# Mutating an antibody Fv against a bacterial nucleotidyltransferase

Target, a bacterial nucleotidyltransferase or one domain of it: MSTEVRWHYRFRNFSRAYTLLREALEREVAELNELEREGVIQRFEYTFELAWLTLKDRLEYDGVVLATVTPRNVIREAFAAKLITDGAAWTDMLTDRNLMSHTYDFARFETVIENIRNRYLALLDDLYQRFGLEALE

Starting antibody Fv: VH: QVQLQESGPGLVKPSETLSLTCSISGVSISNYFWSWIRQSPGKGLEWIGYIDFGGDTHYNPSLKSRLTISVDTSKNQFSLKITSVTAADTAVYYCASSPENVLFLILYWGQGTPVTVSS VL: EIVLTQSPATLSVSPGGRASLSCRASQSTGFSVSWYQQKPGQAPRLVIYGASNLATDISPRFSGSRSGTDFNLTISRMQSGDFAVYFCQQARIKYWTFGQGTKLEIK

The predicted pose of the binder on its target:
Amino acid sequence: MSTEVRWHYRFRNFSRAYTLLREALEREVAELNELEREGVIQRFEYTFELAWLTLKDRLEYDGVVLATVTPRNVIREAFAAKLITDGAAWTDMLTDRNLMSHTYDFARFETVIENIRNRYLALLDDLYQRFGLEALE
Amino acid sequence: QVQLQESGPGLVKPSETLSLTCSISGVSISNYFWSWIRQSPGKGLEWIGYIDFGGDTHYNPSLKSRLTISVDTSKNQFSLKITSVTAADTAVYYCASSPENVLFLILYWGQGTPVTVSS
Amino acid sequence: EIVLTQSPATLSVSPGGRASLSCRASQSTGFSVSWYQQKPGQAPRLVIYGASNLATDISPRFSGSRSGTDFNLTISRMQSGDFAVYFCQQARIKYWTFGQGTKLEIK
Repeated sequence: MSTEVRWHYRFRNFSRAYTLLREALEREVAELNELEREGVIQRFEYTFELAWLTLKDRLEYDGVVLATVTPRNVIREAFAAKLITDGAAWTDMLTDRNLMSHTYDFARFETVIENIRNRYLALLDDLYQRFGLEALE
Repeated sequence: QVQLQESGPGLVKPSETLSLTCSISGVSISNYFWSWIRQSPGKGLEWIGYIDFGGDTHYNPSLKSRLTISVDTSKNQFSLKITSVTAADTAVYYCASSPENVLFLILYWGQGTPVTVSS
Repeated sequence: EIVLTQSPATLSVSPGGRASLSCRASQSTGFSVSWYQQKPGQAPRLVIYGASNLATDISPRFSGSRSGTDFNLTISRMQSGDFAVYFCQQARIKYWTFGQGTKLEIK
């Protein structure tokens, strides 16, 4: 049994969270009741947390020294290192995640779910697929 | 390295059950998704279904009522059963797999085993 | 349910030439499309994933692109080993589909 690389372990947890989020989003938003919409937001928040921590662990594995360990700085450094594309979309994703943490507003939940489905899911898809193949190496 | 080998009868009579086994070597059956895919001249490649590492099955809706995919961890094998077969089930059957982290890609394929449904 | 429609059904290309294959999805997919190459008597093998990423050990003569629900596979400087059938594929958790295939043959 080989020693597991830290970003591989983190990425496996991300992958499991992503799969659950993915399954929920493969239903139409109109089919989701209020509890299910809250569940999607919670799955998104958890998945996003694991995503940026995976990027952090990968940057450290690649030898990048992070002056500040925050989601925003990790996203910036990951974009500079070409671990992700579309840094603006990742930053918007962080912003939307933070808004959900600070407000209880059902109308905002529906807008965030639409953004997750139409924009942010593709970013998570790309991370899942590319890092998944790299983890096999 | 992951290696997959299909086995089972190459000829099955109409209305009977098609039963195939995929033997897995090089890895334990855990932490992989295990799929069946078939290929016929009339339909090309057709996804049959998969079983995930947690044991949940996902079946092609057009075949769902006739399918069972199951795992035997003690033998490191997984299987396919299709009941009530017709000539439309004549195809080359592949078992296939990917690690849990790349579910949506098909990285490993068996050699394929031809199955003919004929009286 | 997502339907993948490939065109053309058959494409004739001279050795050394360039091939362009199309795959169109009936609606937005969860993942980008992946492309598989299949030679006679063999299982398919992954060529492109995520619309545009080369799979392991695949020549950079292969490239993929996406525009909305339209996906293209391009092969430049065609070699004898490139003449095969090509399938696009998409997956959702509950449902996987393949395009019907494009046969790429010697002109």

The site was helical, formed mainly by target residues 11–26 and 117–136. Heavy-chain CDR-H3 lay across both stretches, with the backbone of residues 100–103 hydrogen-bonded to target Tyr128 and Glu100 salt-bridged to target Arg16. Light-chain CDR-L3 met target Glu23 and Glu26, while light-chain framework Tyr49 rested on target Gln129, Arg130 and Leu133.

Residues are numbered sequentially along each chain, not by an antibody scheme. All structures and binding outcomes here were computed, and none was tested experimentally. Each variant was built on and compared with the best design so far, called the template.

## Heavy-chain V102M + L103F, light-chain N53W

With heavy-chain V102M + L103F and light-chain N53W, predicted affinity fell far below the template's. Heavy-chain Val102 and Leu103 had bonded through their backbone to target Tyr128, with Val102 also lying against Gly132 and Leu133. Light-chain Asn53 had only grazed target Arg130. The variant could not be placed reliably. Larger side chains may have crowded the helix, but no single mutation could be blamed.

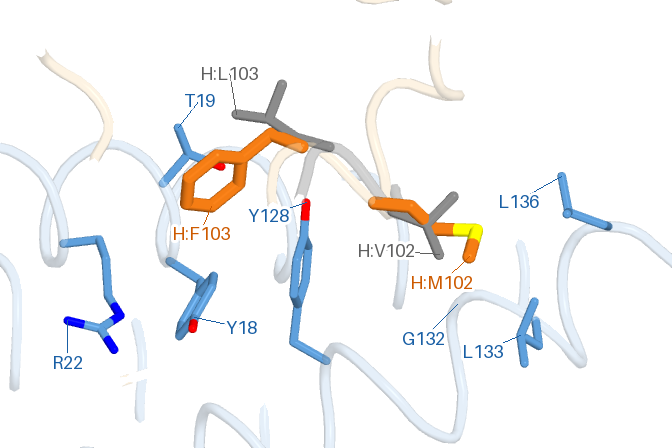
Heavy-chain V102M + L103F near target Tyr128, Gly132 and Leu133, with old side chains gray, new ones orange and target residues blue. Only one of the repeated predictions is pictured each time, with dashes for its possible hydrogen bonds; a bond that most other predictions lack is treated as absent in the text.

## Heavy-chain F104M, light-chain I93V

Heavy-chain F104M with light-chain I93V was predicted to be about neutral for binding. Met104 kept the phenylalanine's contacts with target Arg22 and Tyr128 but lost Tyr18, and heavy-chain Asn101 lost its backbone bond to Tyr128. In CDR-L3, Val93 retained the isoleucine's hold on target Glu23 and Glu26 and added Thr19 and Arg22. Gains and losses may have cancelled, and the template stayed unchanged.

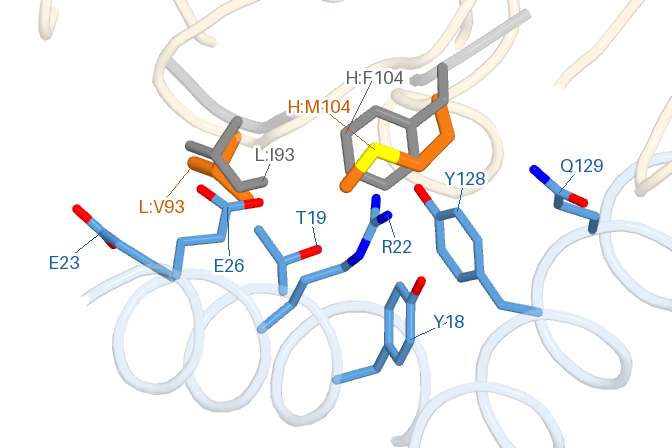
Heavy-chain F104M and light-chain I93V with target Tyr18, Thr19, Arg22, Glu23, Glu26 and Tyr128.

## Light-chain I93K

Making light-chain I93K sent predicted binding sharply down. Ile93 had packed against target Glu23 and Glu26 and made a backbone hydrogen bond to Glu26. Lysine might seem a natural partner for glutamates, yet no dependable pose emerged. The position probably needed compact, branched packing more than a complementary charge.

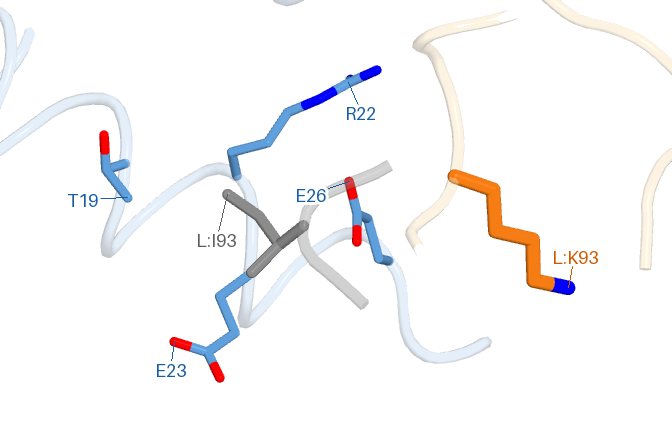
Light-chain I93K, laid onto the template's pose, beside target Thr19, Arg22, Glu23 and Glu26.

## Light-chain G30S

In silico, the light-chain G30S variant's affinity improved over the template. Gly30 in CDR-L1 had merely brushed target Asp125, whereas serine hydrogen-bonded to the backbone of target Arg117. A small polar side chain plausibly secured this edge of the site, outweighing the loss of contact between heavy-chain Leu105 and target Gln129. This variant became the template.

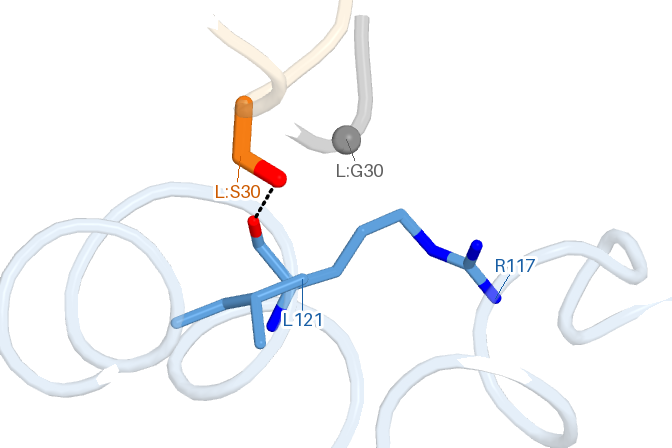
Light-chain G30S near target Arg117 and Leu121, with the previous binder laid onto the new pose.

## Heavy-chain P99L, light-chain I93F

The variant with heavy-chain P99L and light-chain I93F had much lower predicted affinity than the template, and no trustworthy pose. Pro99 had rested on target Leu136, and Ile93 on Glu23 and Glu26. Removing proline could have loosened CDR-H3, or an aromatic ring could have been too bulky at position 93. The two effects were not separable.

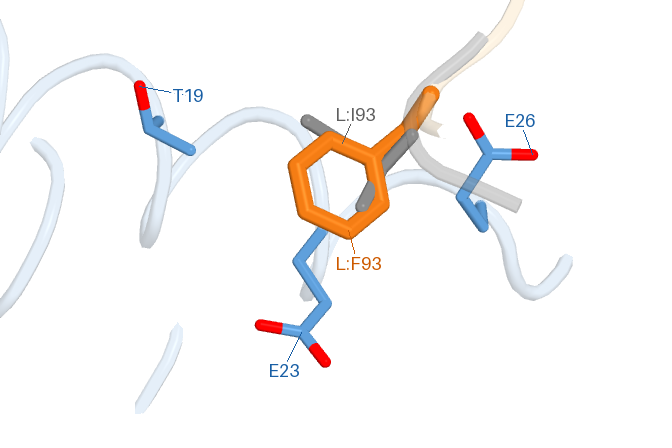
Light-chain I93F beside target Thr19, Glu23 and Glu26.

## Heavy-chain V102W, light-chain Y49L + K94H

Heavy-chain V102W with light-chain Y49L + K94H was predicted to be highly detrimental to binding. In the template, Val102 sat against target Gly132, Tyr49 covered Gln129, Arg130 and Leu133, and Lys94 touched Glu23. The variant had no convincing placement. Tryptophan may have overfilled the space over the glycine, although the tyrosine ring and lysine charge were removed at the same time.

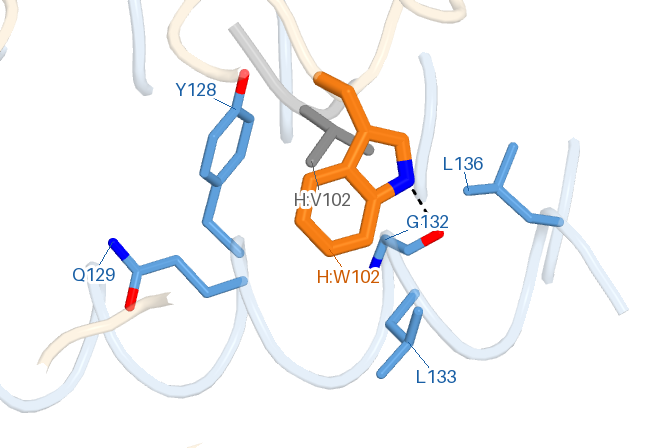
Heavy-chain V102W against target Tyr128, Gln129, Gly132, Leu133 and Leu136.

## Light-chain Y49Q

When light-chain Y49Q was made alone, modelled binding dropped steeply and the pose became uncertain. Tyr49 had offered a broad ring to target Leu133 and to the long side chains of Gln129 and Arg130. Flexible, polar glutamine presumably could not replace that surface. Although a framework residue, this tyrosine appeared central to the interface.

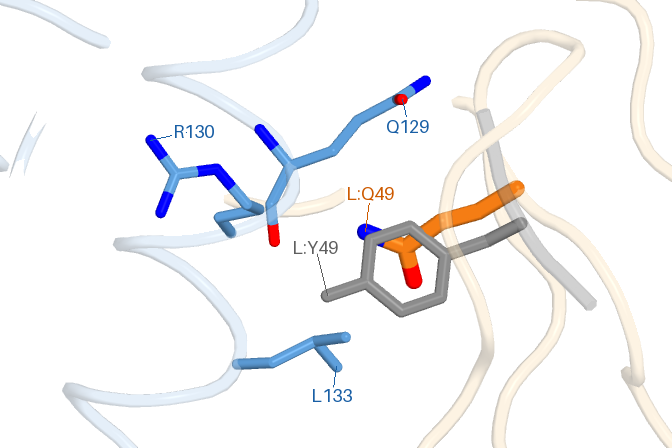
Light-chain Y49Q facing target Gln129, Arg130 and Leu133.

## Heavy-chain E100F + L107F, light-chain N53S

The computed affinity of heavy-chain E100F + L107F with light-chain N53S declined greatly relative to the template. Glu100 had paired with target Arg16 and packed on Arg12, Leu107 had touched Leu133, and Asn53 had skimmed Asp126 and Arg130. No reliable complex was obtained. Removing an acid from a basic patch was a plausible cause, as was the added aromatic bulk.

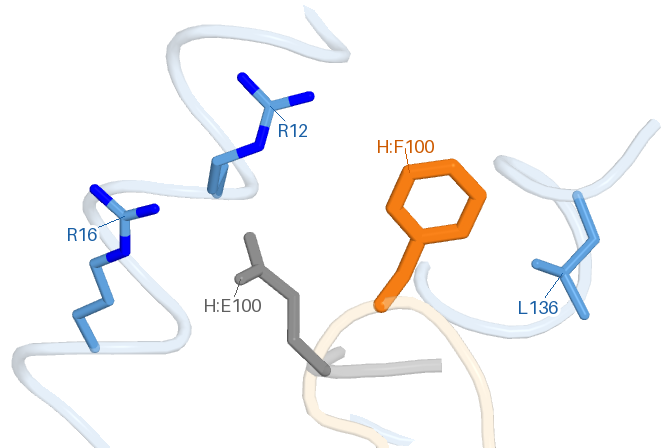
Heavy-chain E100F, laid onto the template's pose, near target Arg12, Arg16 and Leu136.

## Heavy-chain V102W, light-chain F31E + R92Y

Combining heavy-chain V102W with light-chain F31E + R92Y decreased predicted affinity severely, leaving no credible pose. Phe31 had packed on target Arg22, Glu26 and Leu121, and Arg92 on Glu26. The mutations put an acid near that glutamate while removing a neighboring base, which could have been repulsive. Tryptophan over target Gly132 was again a suspect, but again had company.

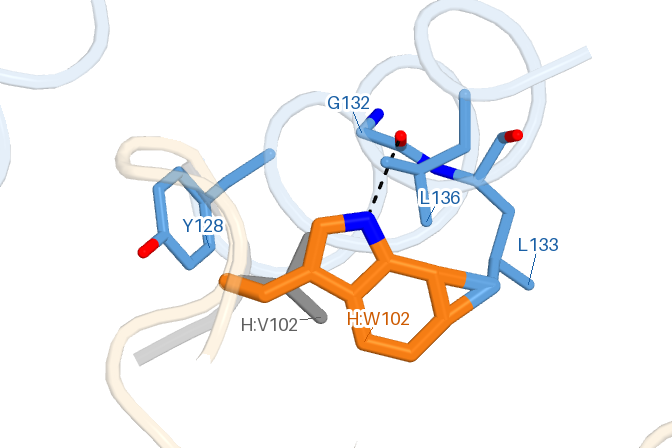
Heavy-chain V102W beside target Tyr128, Gly132, Leu133 and Leu136.

## Heavy-chain F53E + N101S, light-chain N53Q

Heavy-chain F53E + N101S with light-chain N53Q was likely, by prediction, to be detrimental to binding. Ser101 kept the asparagine's packing on target Phe11 and backbone bond to Tyr128, but not its hydrogen bond to Ser15. Heavy-chain residue 53 lost a faint contact with target Arg16, and light-chain residue 53 its faint contacts with Asp126 and Arg130. These small losses may have added up, even though heavy-chain Leu105 regained target Gln129.

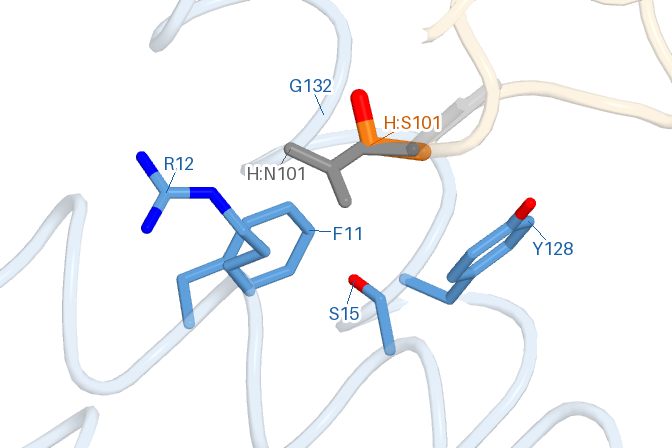
Heavy-chain N101S among target Phe11, Arg12, Ser15, Tyr128 and Gly132.

## Heavy-chain P99S + N101I

Introducing heavy-chain P99S + N101I took predicted binding a long way down. Ser99 still touched target Leu136. Ile101 spread across target Phe11, Arg12, Ser15, Gly132 and Leu136, but lacked the asparagine's hydrogen bonds to Ser15 and Tyr128. Heavy-chain Leu107 also left target Leu133, while light-chain Asn53 gained a bond to Asp126. Wider packing apparently did not compensate for the lost Tyr128 bond or a less constrained loop.

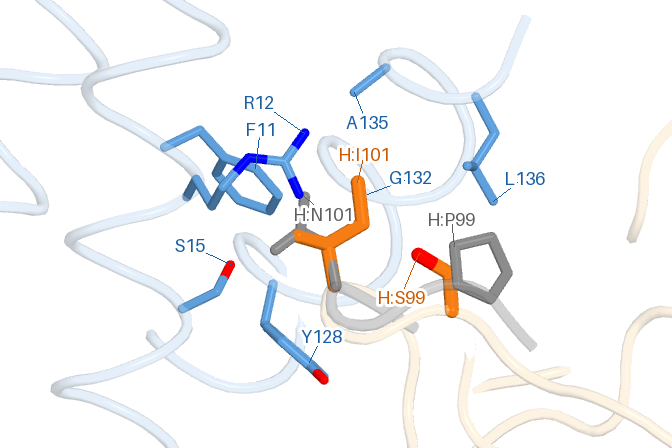
Heavy-chain P99S + N101I with target Phe11, Arg12, Ser15, Tyr128, Gly132 and Leu136.

## Light-chain I93V + W96R

In silico, affinity of the light-chain I93V + W96R variant rose above the template's. Val93 again added target Thr19 and Arg22 to the Glu23 and Glu26 contacts, keeping the backbone bond to Glu26. The smaller branched residue may have let CDR-L3 settle closer. Neither tryptophan nor arginine at position 96 held a steady target contact, but an indirect contribution could not be excluded. Both mutations entered the template.

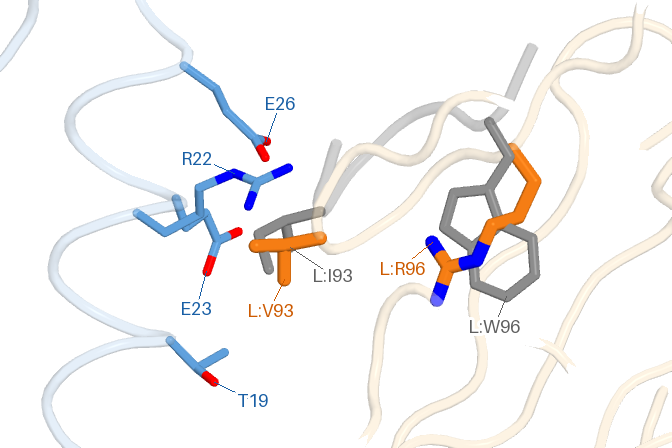
Light-chain I93V + W96R, shown with target Thr19, Arg22, Glu23 and Glu26.

## Heavy-chain E100I

With heavy-chain E100I alone, predicted affinity decreased relative to the template. Isoleucine packed on target Arg12, Ser15 and Arg16 and kept the backbone bond to Tyr128, but could not form the Arg16 salt bridge. Nearby, heavy-chain Asn31 picked up a hydrogen bond to Arg16, and Asn101 traded Ser15 for Gly132 and Leu136. Light-chain Phe31 lost target Glu26. The simplest reading was that this basic patch preferred a carboxylate.

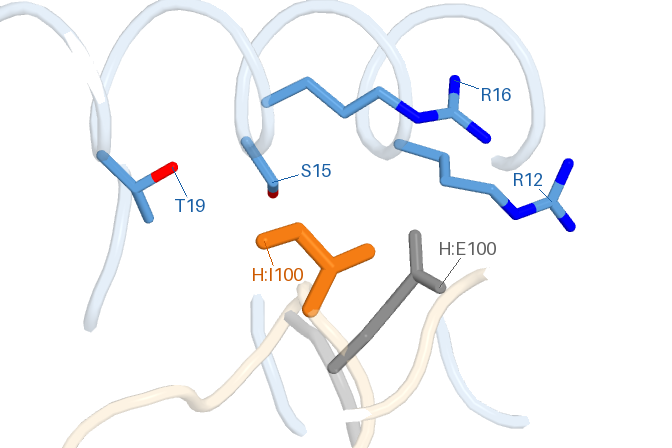
Heavy-chain E100I beside target Arg12, Ser15, Arg16 and Thr19.

## Heavy-chain E100I + V102L, light-chain K94R

Heavy-chain E100I + V102L with light-chain K94R was expected to be very detrimental to binding. The Arg16 salt bridge was again missing. Leu102 reached beyond target Gly132 to Leu133 and Leu136, but heavy-chain Pro99 lost Leu136 and Leu105 lost Leu133. Light-chain Lys94 had formed a salt bridge with target Glu23 in the template. Arg94 gave that up and, despite a backbone bond to Glu26, came close to the like-charged target Arg27. Poorer charge pairing in both chains probably contributed to the drop.

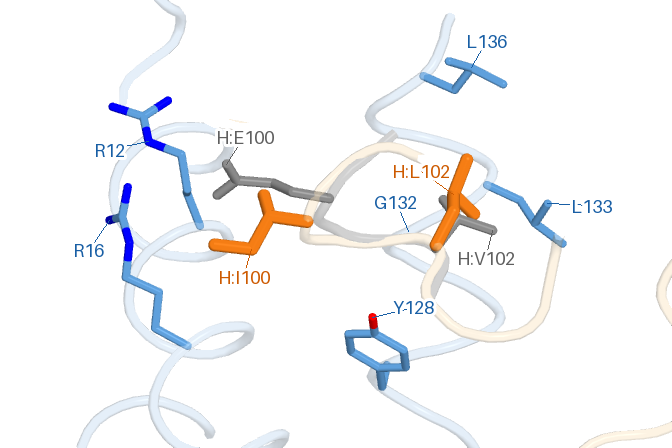
Heavy-chain E100I + V102L with target Arg12, Arg16, Tyr128, Gly132, Leu133 and Leu136.

## Heavy-chain G54S + V102L, light-chain A55M

Making heavy-chain G54S + V102L with light-chain A55M sent predicted binding up. Leu102 kept the backbone bond to target Tyr128 and extended the valine's Gly132 contact to Gln129, Leu133 and Leu136. Light-chain Met55 reached target Leu133, which alanine had not, while heavy-chain position 54 still made no steady contact. Fuller burial of the target's leucines, this time with the salt bridges intact, was a reasonable explanation, though no mutation was isolated. Heavy-chain Asn101 lost its bond to target Ser15, suggesting that bond was dispensable. All three mutations were kept.

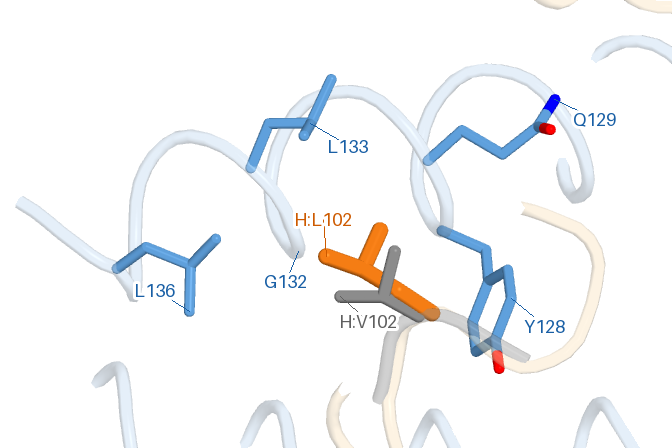
Heavy-chain V102L against target Tyr128, Gln129, Gly132, Leu133 and Leu136.

## The resulting design and the target's preferences

The best design carried heavy-chain G54S + V102L and light-chain G30S + A55M + I93V + W96R. Its interface was modelled with confidence, and its predicted binding was far better than the starting Fv's.

Final sequence: VH: QVQLQESGPGLVKPSETLSLTCSISGVSISNYFWSWIRQSPGKGLEWIGYIDFSGDTHYNPSLKSRLTISVDTSKNQFSLKITSVTAADTAVYYCASSPENLLFLILYWGQGTPVTVSS VL: EIVLTQSPATLSVSPGGRASLSCRASQSTSFSVSWYQQKPGQAPRLVIYGASNLMTDISPRFSGSRSGTDFNLTISRMQSGDFAVYFCQQARVKYRTFGQGTKLEIK

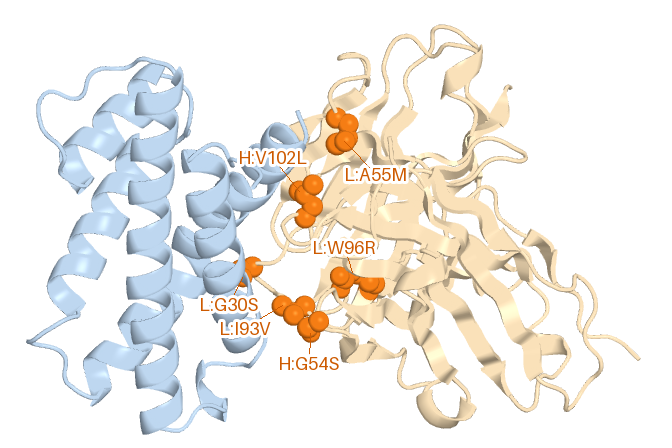
The whole final complex, with the target pale blue, the binder pale orange and side chains that differ from the start as orange spheres.

The predictions favored a CDR-H3 whose backbone at heavy-chain positions 100–103 bonded to target Tyr128, with Pro99 and Asn101 retained and Phe104 lying against target Tyr18, Arg22 and Tyr128. Around target Leu133 and Leu136 they favored hydrophobic cover from heavy-chain Leu102, Leu105 and Leu107 and light-chain Met55, together with the aromatic ring of light-chain Tyr49.

At the edges, they favored an acid at heavy-chain 100 for target Arg16, lysine at light-chain 94 for Glu23, and serine at light-chain 30 for the Arg117 backbone. Light-chain 93 suited a compact, branched hydrophobic residue, even beside glutamates.

The clearest changes to avoid, each modelled alone, were lysine at light-chain 93, glutamine at light-chain 49 and isoleucine at heavy-chain 100. The predictions also argued against new aromatic bulk in CDR-H3, replacing heavy-chain Pro99, and arginine at light-chain 94 near target Arg27, although those warnings came only from combined mutations.